# Redesigning a Minibinder Surface against a DUF7793 Domain

## The chemical problem

The target is a DUF7793 domain-containing protein from Bacteroidota, and the binder is an 86-residue minibinder that meets it largely through β-strands and the loops beside them. The site is chemically mixed. Greasy and aromatic side chains from a helix and a strand offer a surface to bury, while a neighbouring loop exposes polar backbone, and basic side chains sit around the edges. A binder has to cover the greasy part without leaving the polar groups unsatisfied. Every structure described here is a computed model and every outcome a prediction; no affinity has been measured for any of these designs.

Target sequence: METTEDIHILETQSGSTHLREDGIIHFTAKKDCREDLESAKENIEVIRKIAGNQIRPLLVDLRGYVSQTKESRDYYASDEMANYFSYVALIIDNSISGVIGNFYMGINKPIIPTRLFTSEEKAIEWLKSFDKINLSVS

Starting design: QQKYTVKPVVKVVGDKLEVSAIVYDKNGNELKGIRVEPVMSEKDADKLVSVAAIYDEKGNVIILLVVIYDKKTGIITTSHQDVEQD

In silico complex, binder last:
Amino acid sequence: METTEDIHILETQSGSTHLREDGIIHFTAKKDCREDLESAKENIEVIRKIAGNQIRPLLVDLRGYVSQTKESRDYYASDEMANYFSYVALIIDNSISGVIGNFYMGINKPIIPTRLFTSEEKAIEWLKSFDKINLSVS
Amino acid sequence: QQKYTVKPVVKVVGDKLEVSAIVYDKNGNELKGIRVEPVMSEKDADKLVSVAAIYDEKGNVIILLVVIYDKKTGIITTSHQDVEQD
């Protein structure tokens, strides 16, 4: 039997998740996926497995197509999310509007700093800027 | 800091919010040719919520605007977030 200890991408109903070399959790939404509470909880379980005991920055690529139930939105907006994420960068395009609104309603009780980007490169730069600041602080 | 100043224009029509906006750059100049598109709405017994995307004249989304109307108090709360471009 050959070894299987490679970089892991974990699939869920709503997308794929992996841990980047720089410690950022990277979620990519599936086109056509409708997210409900069950799929949202599945995503959080995957993130817990990947992140271990560390709170990490999250990069969410929403340039696909995602819809959500109200229960899913409320779950992501819950105080629990601060146990998992330090900063959130959302990558959007001009056509993905309903999902963005749902996340923004969750920010109405803001716990986690969140920014919107149309550029993956700039989203990653922003998330990494906190690592540089943290490393230089005693 | 925010790149834009947003002046929301909000009208309550029955159980719906009609939302538009005037957008100014950092120097106070009004942006021309913007387009405000509703992208989500939600309501319950206590409130109406609307989210609008604001596009520049080139068709790039530059701002998400959130408007909340409290039915009990009549208070309208607005907030926005810039969309970081290339």

On the target, the helical residues Ile100, Phe103, Tyr104 and Ile107 and the strand residues Ile92, Leu116 and Phe117 make up most of the greasy surface. Asn94, Ser95 and Ile96 form the neighbouring loop, and Arg73, Arg115 and Lys122 supply positive charge. Each mutant below is compared with the best design so far, which at the outset is the starting design.

## Lysine in place of Val39 and valine in place of Glu84

This mutant carries two changes. Val39, on the binder's third strand, only grazes the target's Gly98. Glu84, in a loop near the binder's C-terminus, forms a salt bridge with the target's Arg115, lies against Phe117, and shares backbone hydrogen bonds with Leu116 and Thr118.

As a result of the two changes, predicted affinity increases, and the mutant becomes the best design so far. In the model, Lys39 hydrogen-bonds through its side chain to the backbone of the target's Ser95 and lies along Ile96 and Ile100. Val84 gives up the salt bridge but keeps the backbone pairing and the contact with Phe117. The new contacts of Lys39 may explain the gain, though the pair does not show how much each change contributes.

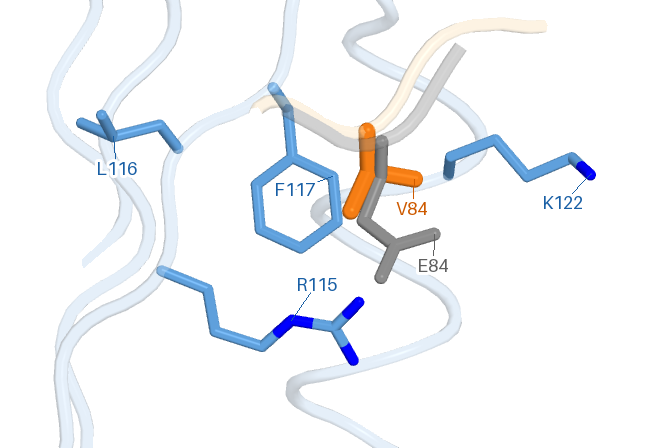
Valine in place of Glu84, with the old side chain in gray, the new one in orange and the target's Arg115, Leu116, Phe117 and Lys122 in blue. The close-ups each come from a single predicted structure, whose polar contacts are dashed; the description keeps to bonds found in a majority of the models.

## Glutamate in place of Gln1 and methionine in place of Ile68

Gln1, at the binder's N-terminus, sits loosely near the target's Arg115. Ile68, on the fifth strand, has no lasting contact with the target.

The affinity conferred by these two changes is predicted to equal that of the best design so far, which is kept. Glu1 stays as loosely placed as the glutamine was, and Met68 also finds no lasting partner. One contact elsewhere disappears, between the binder's Val51 and the target's Ile100, without a visible cost. The likely reason for the flat result is that neither side chain does much at the interface before or after.

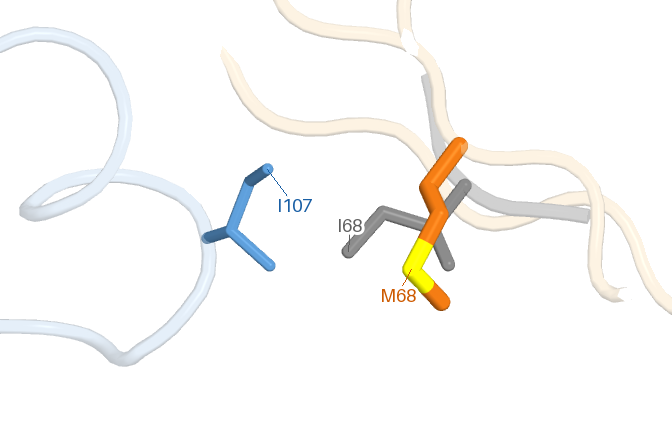
Methionine in place of Ile68, shown with the target's Ile107.

## Arginine in place of Lys39 and of Tyr55, lysine in place of Val66, threonine in place of Asp86

Four changes come together here. On the binder, Lys39 bonds to the backbone of the target's Ser95 and touches Ile96 and Ile100. Tyr55 bonds to the backbone of Asn94 and rests on that residue. Val66 lies against Phe103 and Ile107, and Asp86 hydrogen-bonds to Ser119.

Scoring the four changes suggests much poorer binding to the target, and the best design so far stands. The whole modelled pose shifts. Arg39 and Arg55 still find backbone partners in the target's loop, at Ile96 and Asn94, but Lys66 trades its greasy contacts for a bond to the backbone of Gly106, and Thr86 has only loose contacts. A charged lysine beside Phe103 and Ile107 is a plausible problem, but the mutant cannot single it out.

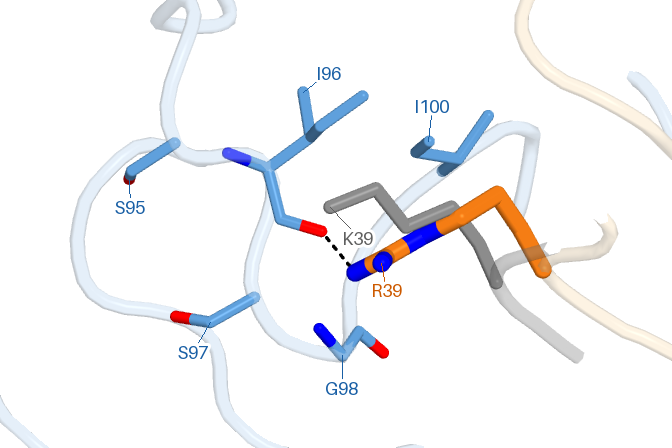
Arginine in place of Lys39, shown with the target's Ser95, Ile96, Ser97, Gly98 and Ile100.

## Phenylalanine in place of Val61

Val61 lies in a binder loop, where its backbone hydrogen-bonds to the target's Asn94 and its side chain rests on the same residue. The change swaps a small greasy side chain for a large aromatic one.

As a result of the change, predicted affinity decreases, and the best design so far is kept. Phe61 preserves the backbone bond and reaches the target's Ile92 and Ile96. Meanwhile Val49 loses Tyr104, Val51 loses Ile100 and Leu64 loses Phe103. The extra bulk probably costs more in these surrounding contacts than the ring gains for itself.

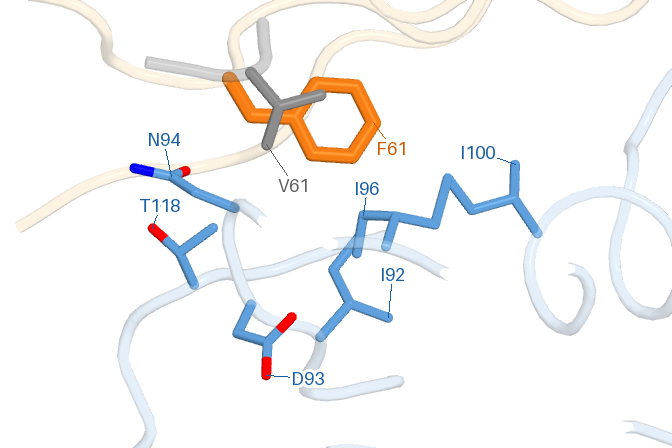
Phenylalanine in place of Val61, shown with the target's Ile92, Asp93, Asn94, Ile96, Ile100 and Thr118.

## Serine in place of Ala53 and proline in place of Gly59

Ala53, on the binder's fourth strand, touches the target's Ile96. Gly59, in the loop that follows, makes a backbone hydrogen bond to Asn94.

The affinity conferred by the pair is predicted to trail that of the best design so far, which remains in place. Ser53 has no lasting contact, and Pro59 comes only loosely near Asn94, without the hydrogen bond. Lys39 also loses its contact with Ile96, and Val49 its contact with Tyr104. The missing bond at position 59 is a reasonable suspect, but the two changes are not separated.

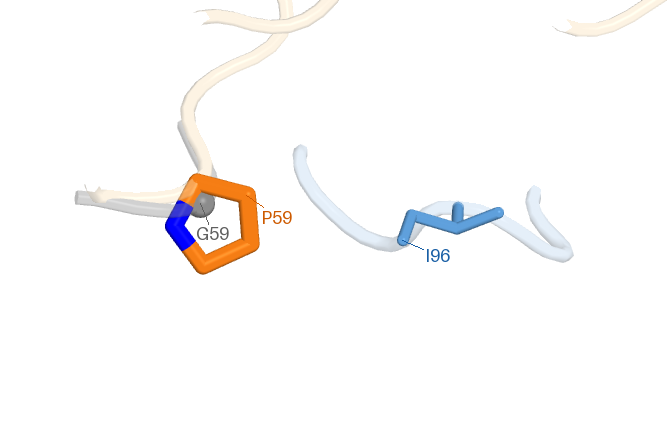
Proline in place of Gly59, shown with the target's Ile96.

## Tryptophan in place of Gln81

Gln81, on the binder's sixth strand, lies against the target's Leu116. The change replaces a polar side chain with the largest aromatic one.

Scoring this change suggests better binding to the target, and the mutant becomes the best design so far. Trp81 keeps Leu116 and adds Pro110, while Val66 loses its contact with Ile107. Because this is a single change, the predicted gain belongs to it. The broad, largely greasy ring probably covers this part of the target better than the glutamine did.

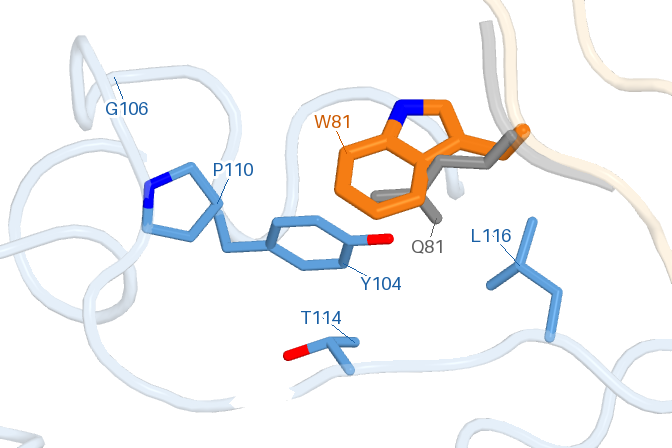
Tryptophan in place of Gln81, shown with the target's Tyr104, Gly106, Pro110, Thr114 and Leu116.

## Glycine in place of Met40

Met40, on the binder's third strand, has no lasting contact with the target in the best design so far. The change removes its side chain altogether.

As a result of the change, predicted affinity holds, and the best design so far is not replaced. Gly40 likewise touches nothing steadily, and no other contact is altered. The likely reading is that the methionine was contributing little to binding.

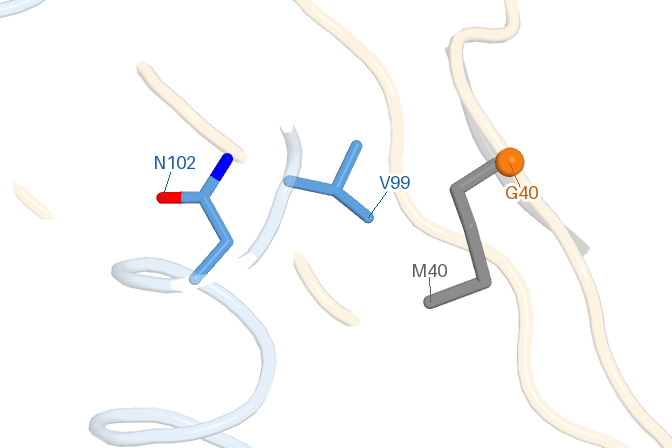
Glycine in place of Met40, shown with the target's Val99 and Asn102.

## Glutamate in place of Val84

This change restores the residue that the starting design had at position 84. Val84 shares backbone hydrogen bonds with the target's Leu116 and Thr118 and lies against Phe117.

The affinity conferred by glutamate is predicted to trail that of the best design so far, so valine stays. Glu84 keeps every one of those contacts, but the model does not show its former salt bridge with Arg115, and the binder's Leu64 loses Ile96. Here position 84 is tested alone, and valine is favored. A greasy side chain probably suits the neighbourhood of Phe117 better than a charged one.

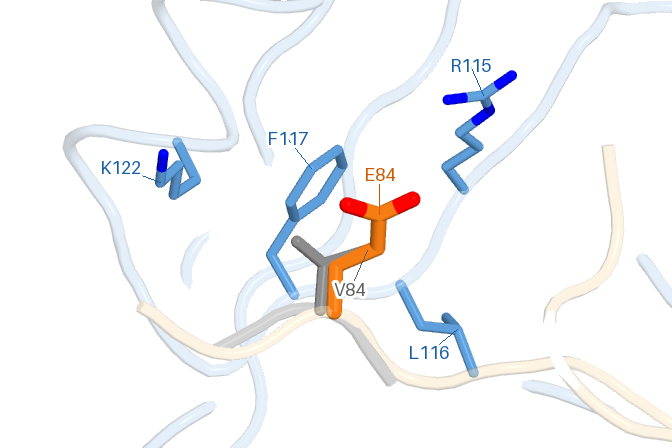
Glutamate in place of Val84, shown with the target's Arg115, Leu116, Phe117 and Lys122.

## Leucine in place of Asn60 and phenylalanine in place of Val83

Asn60, in a binder loop, only brushes the target's Asn94. Val83, near the C-terminus, nestles among Ile92, Leu116 and Phe117.

Scoring the two changes suggests much poorer binding to the target, and the best design so far is kept. Leu60 is as loosely placed as the asparagine. Phe83 holds all three of valine's contacts and adds Ile96 and Thr118, yet Val84 loses its backbone bond with Thr118 and Asp86 its bond with Ser119. Phenylalanine's size may disturb the neighbouring loop, though the pair leaves this unproven.

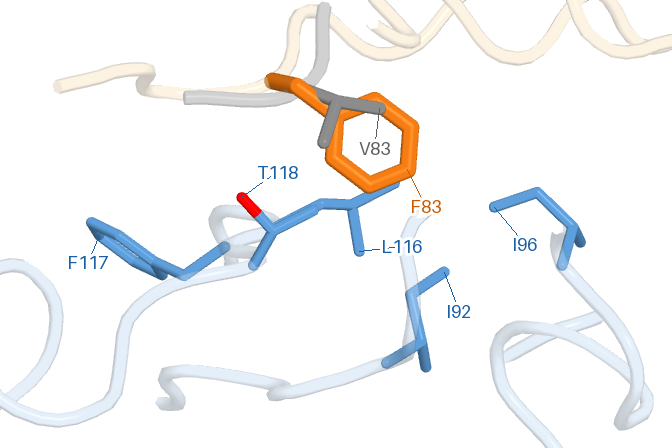
Phenylalanine in place of Val83, shown with the target's Ile92, Ile96, Leu116, Phe117 and Thr118.

## Methionine in place of Lys39 and threonine in place of Asp86

Lys39 bonds to the backbone of the target's Ser95 and touches Ile96. Asp86, in the binder's C-terminal tail, hydrogen-bonds to Ser119.

As a result of the two changes, predicted affinity decreases, and the best design so far stands. Met39 touches Ile96, Ser97 and Gly98 but has lost the bond to Ser95, while Thr86 touches Ser119 without bonding to it. Met40 gains contacts with Gly98 and Asn102. Methionine cannot replace lysine's polar interaction with the loop, which may account for part of the loss.

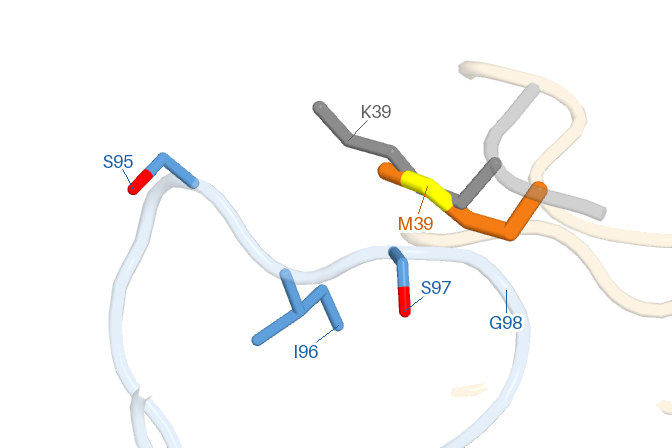
Methionine in place of Lys39, shown with the target's Ser95, Ile96, Ser97 and Gly98.

## Tyrosine in place of Val61

Val61 now touches the target's Ile96 as well as Asn94, and keeps its backbone bond to Asn94. Tyrosine brings an aromatic ring and a hydroxyl group.

The affinity conferred by tyrosine is predicted to trail that of the best design so far by a wide margin, and valine is retained. Tyr61 moves onto Ile92 and Asp93 and loses the backbone bond. Gly59 loses its bond to Asn94 too, Lys39 switches its bond from the backbone of Ser95 to that of Asn94, and Leu64 loses Ile96. The side chain is probably too large for this spot.

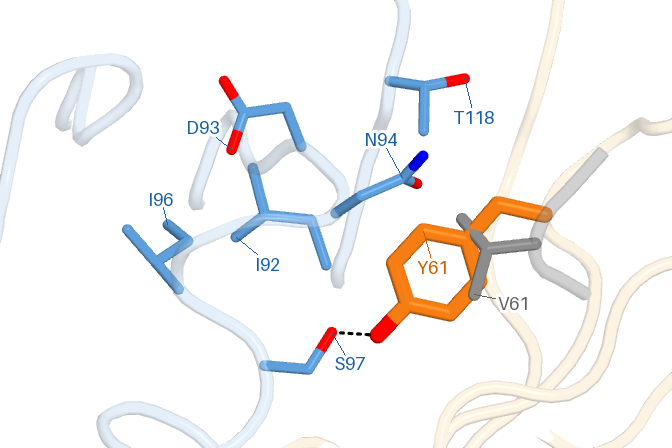
Tyrosine in place of Val61, shown with the target's Ile92, Asp93, Asn94, Ile96, Ser97 and Thr118.

## Aspartate in place of Glu42 and arginine in place of Gln85

Glu42, on the binder's third strand, forms a salt bridge with the target's Arg73. Gln85, in the C-terminal loop, sits loosely near Thr118, Ser119 and Lys122.

Scoring the pair suggests poorer binding to the target, and the best design so far is kept. Asp42 has only a faint contact with Arg73. Arg85 hydrogen-bonds to Asn94 and touches Thr118, while Val83 loses Phe117. Aspartate's shorter side chain probably fails to reach Arg73, but the share due to Arg85 is unknown.

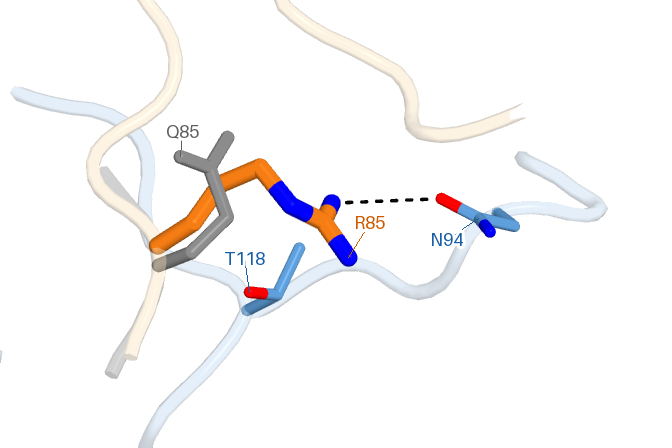
Arginine in place of Gln85, shown with the target's Asn94 and Thr118.

## Glycine in place of Glu42, glutamine in place of Val61, methionine in place of Trp81, tyrosine in place of Val84

This mutant alters four contacting positions. Glu42 pairs with the target's Arg73, Val61 meets Asn94 and Ile96, Trp81 covers Pro110 and Leu116, and Val84 pairs with the backbone of Leu116 and Thr118 beside Phe117.

As a result of the four changes, predicted affinity decreases sharply, and the best design so far stands. The model does not settle on a trustworthy placement for this mutant, so its new contacts cannot be read. Losing the charge that faces Arg73 may contribute, but no single change can be blamed.

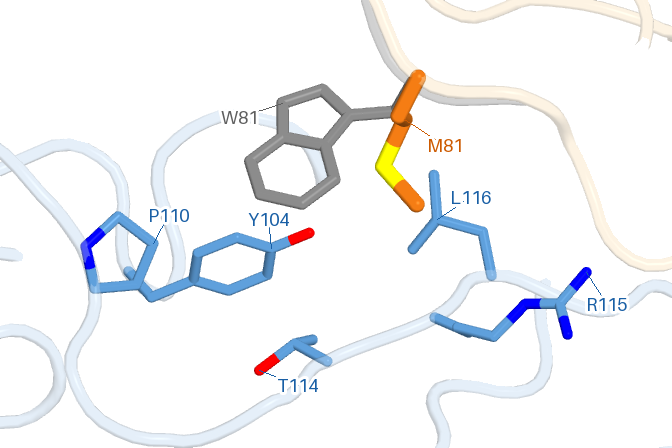
Methionine in place of Trp81, with the variant laid onto the earlier design's pose, shown with the target's Tyr104, Pro110, Thr114, Arg115 and Leu116.

## Glycine in place of Met40, leucine in place of Asn60, asparagine in place of Gln85, alanine in place of Asp86

Of the four binder residues replaced, Met40 has no lasting contact, Asn60 brushes the target's Asn94, Gln85 sits loosely near Thr118, Ser119 and Lys122, and Asp86 hydrogen-bonds to Ser119.

The affinity conferred by the four changes is predicted to exceed that of the best design so far, and the mutant takes its place. Asn85 now hydrogen-bonds to Thr118, whereas Ala86 is only loosely placed and the bond to Ser119 is gone. Gly40 and Leu60 gain nothing visible. The new bond from Asn85 may help, but the credit cannot be divided.

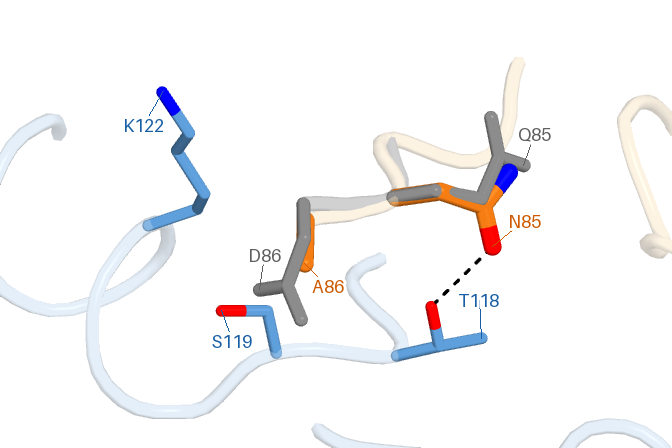
Alanine in place of Asp86 and asparagine in place of Gln85, shown with the target's Thr118, Ser119 and Lys122.

## Threonine in place of Val49

Val49, on the binder's fourth strand, lies against the target's Tyr104. Threonine is similar in size but carries a hydroxyl group.

Scoring this change suggests unchanged binding to the target, and the best design so far is kept. Thr49 no longer holds a lasting contact with Tyr104, and nothing else moves. That contact therefore seems to carry little of the predicted affinity.

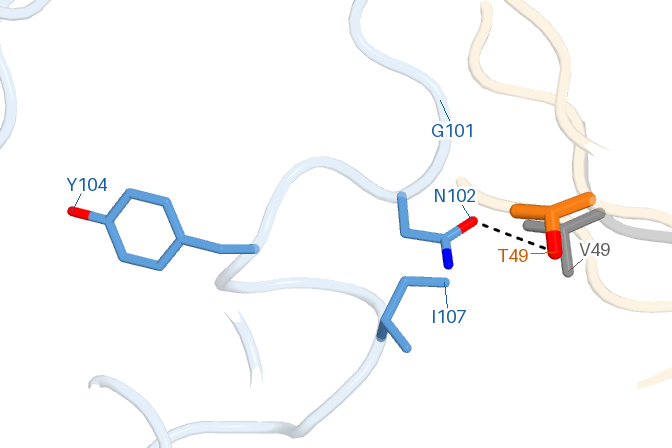
Threonine in place of Val49, shown with the target's Gly101, Asn102, Tyr104 and Ile107.

## Serine in place of Thr78

Thr78, on the binder's sixth strand, has no lasting contact with the target. The change trims away one methyl group.

As a result of the change, predicted affinity holds, and the best design so far is not replaced. Ser78 touches nothing on the target either, which fits a position away from the interface.

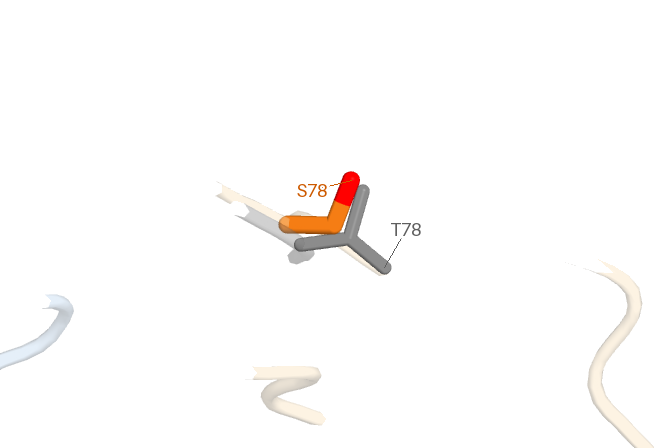
Serine in place of Thr78, with no target residue close enough to be drawn.

## Phenylalanine in place of Gly40, serine in place of Tyr55, tyrosine in place of Leu60, leucine in place of Asp82

Gly40 has no lasting contact. Tyr55 bonds to the backbone of the target's Asn94 and Ser95 and rests on Asn94. Leu60 brushes Asn94, and Asp82 sits loosely by Leu116.

The affinity conferred by these four changes is predicted to trail that of the best design so far by a wide margin, and that design remains. No reliable arrangement of the mutant on the target emerges, so its contacts say nothing. Serine is too small to replace what tyrosine does at position 55, a possible part of the loss.

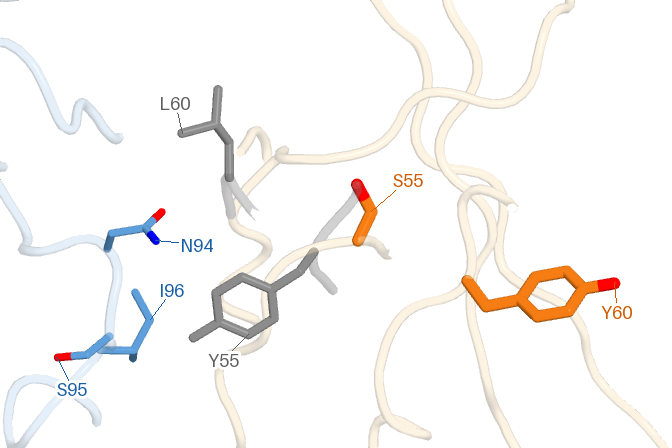
Serine in place of Tyr55 and tyrosine in place of Leu60, with the variant laid onto the earlier design's pose, shown with the target's Asn94, Ser95 and Ile96.

## Glutamate in place of Val49, valine in place of Ala53, tyrosine in place of Leu60, glutamine in place of Ala86

Val49 lies against the target's Tyr104. Ala53 grazes Ile96, Leu60 grazes Asn94, and Ala86 sits loosely near Thr118, Ser119 and Lys122.

Scoring the four changes suggests much poorer binding to the target, and the best design so far is kept. Glu49 comes only loosely near Lys70 and Tyr104, Val53 settles on Ile96, and Tyr60 and Gln86 make slight contacts. His80 and Trp81 gain contacts with Lys109, but Lys39 and Tyr55 lose their bonds to the backbone of Ser95, and Tyr55 no longer rests on Asn94. Weakened hold on this loop may explain the drop, though its cause among the four is unclear.

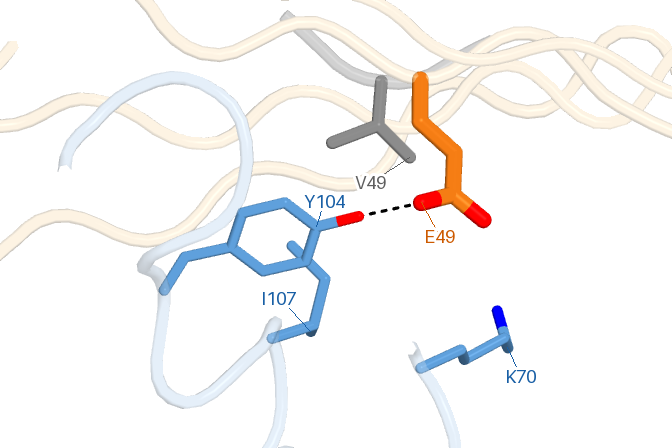
Glutamate in place of Val49, shown with the target's Lys70, Tyr104 and Ile107.

## The final design

The overall best is the mutant that combines Gly40, Leu60, Asn85 and Ala86 with the earlier Lys39, Trp81 and Val84. Its predicted affinity is far above that of the starting design.

Final design: QQKYTVKPVVKVVGDKLEVSAIVYDKNGNELKGIRVEPKGSEKDADKLVSVAAIYDEKGLVIILLVVIYDKKTGIITTSHWDVVNA

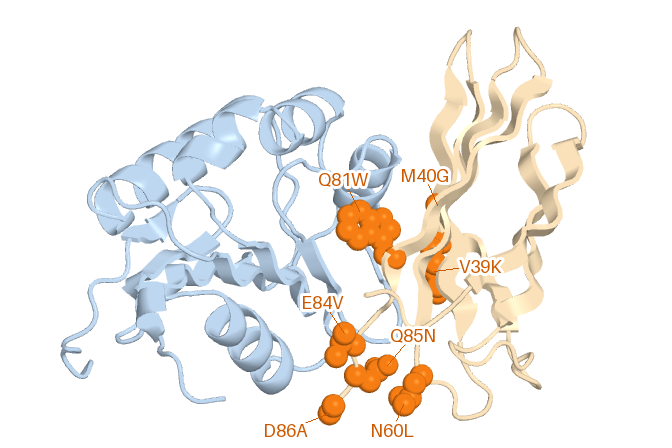
The whole final complex, with the target in pale blue, the binder in pale orange, and the side chains that differ from the start as orange spheres.

## What this target wants from a binder

The predictions favor a binder that grips the target's polar loop while burying its greasy surface. At the loop, Lys39 and Tyr55 bond through their side chains to the target's backbone, and Gly59 and Val61 do so through their own backbones. Replacements at 39, 55 and 59 appear only in losing combinations, so the case for each residue is suggestive. Position 61 is clearer: phenylalanine and tyrosine each lose when tested alone, which favors a compact, greasy valine.

On the greasy surface, the best-supported choices are a broad aromatic at 81, over Pro110 and Leu116, and valine at 84, beside Phe117. Both rest on single changes. Val83, Leu64 and Val66 fill out this surface in the final model; a larger ring at 83 and a charge at 66 occur only in mutants that fare far worse, alongside other changes. At the edge, a glutamate at 42 suits Arg73, and neither a shorter nor a missing acid has appeared in a winning mutant. Asparagine at 85 is promising but untested alone.

Positions 40, 49 and 78 tolerate the small single changes tried, so they offer room for other needs. The predictions advise against bulk at 61, against giving up the bonds to the Asn94 and Ser95 loop, and against judging a change by its new contacts alone: several mutants gain contacts and still lose predicted affinity.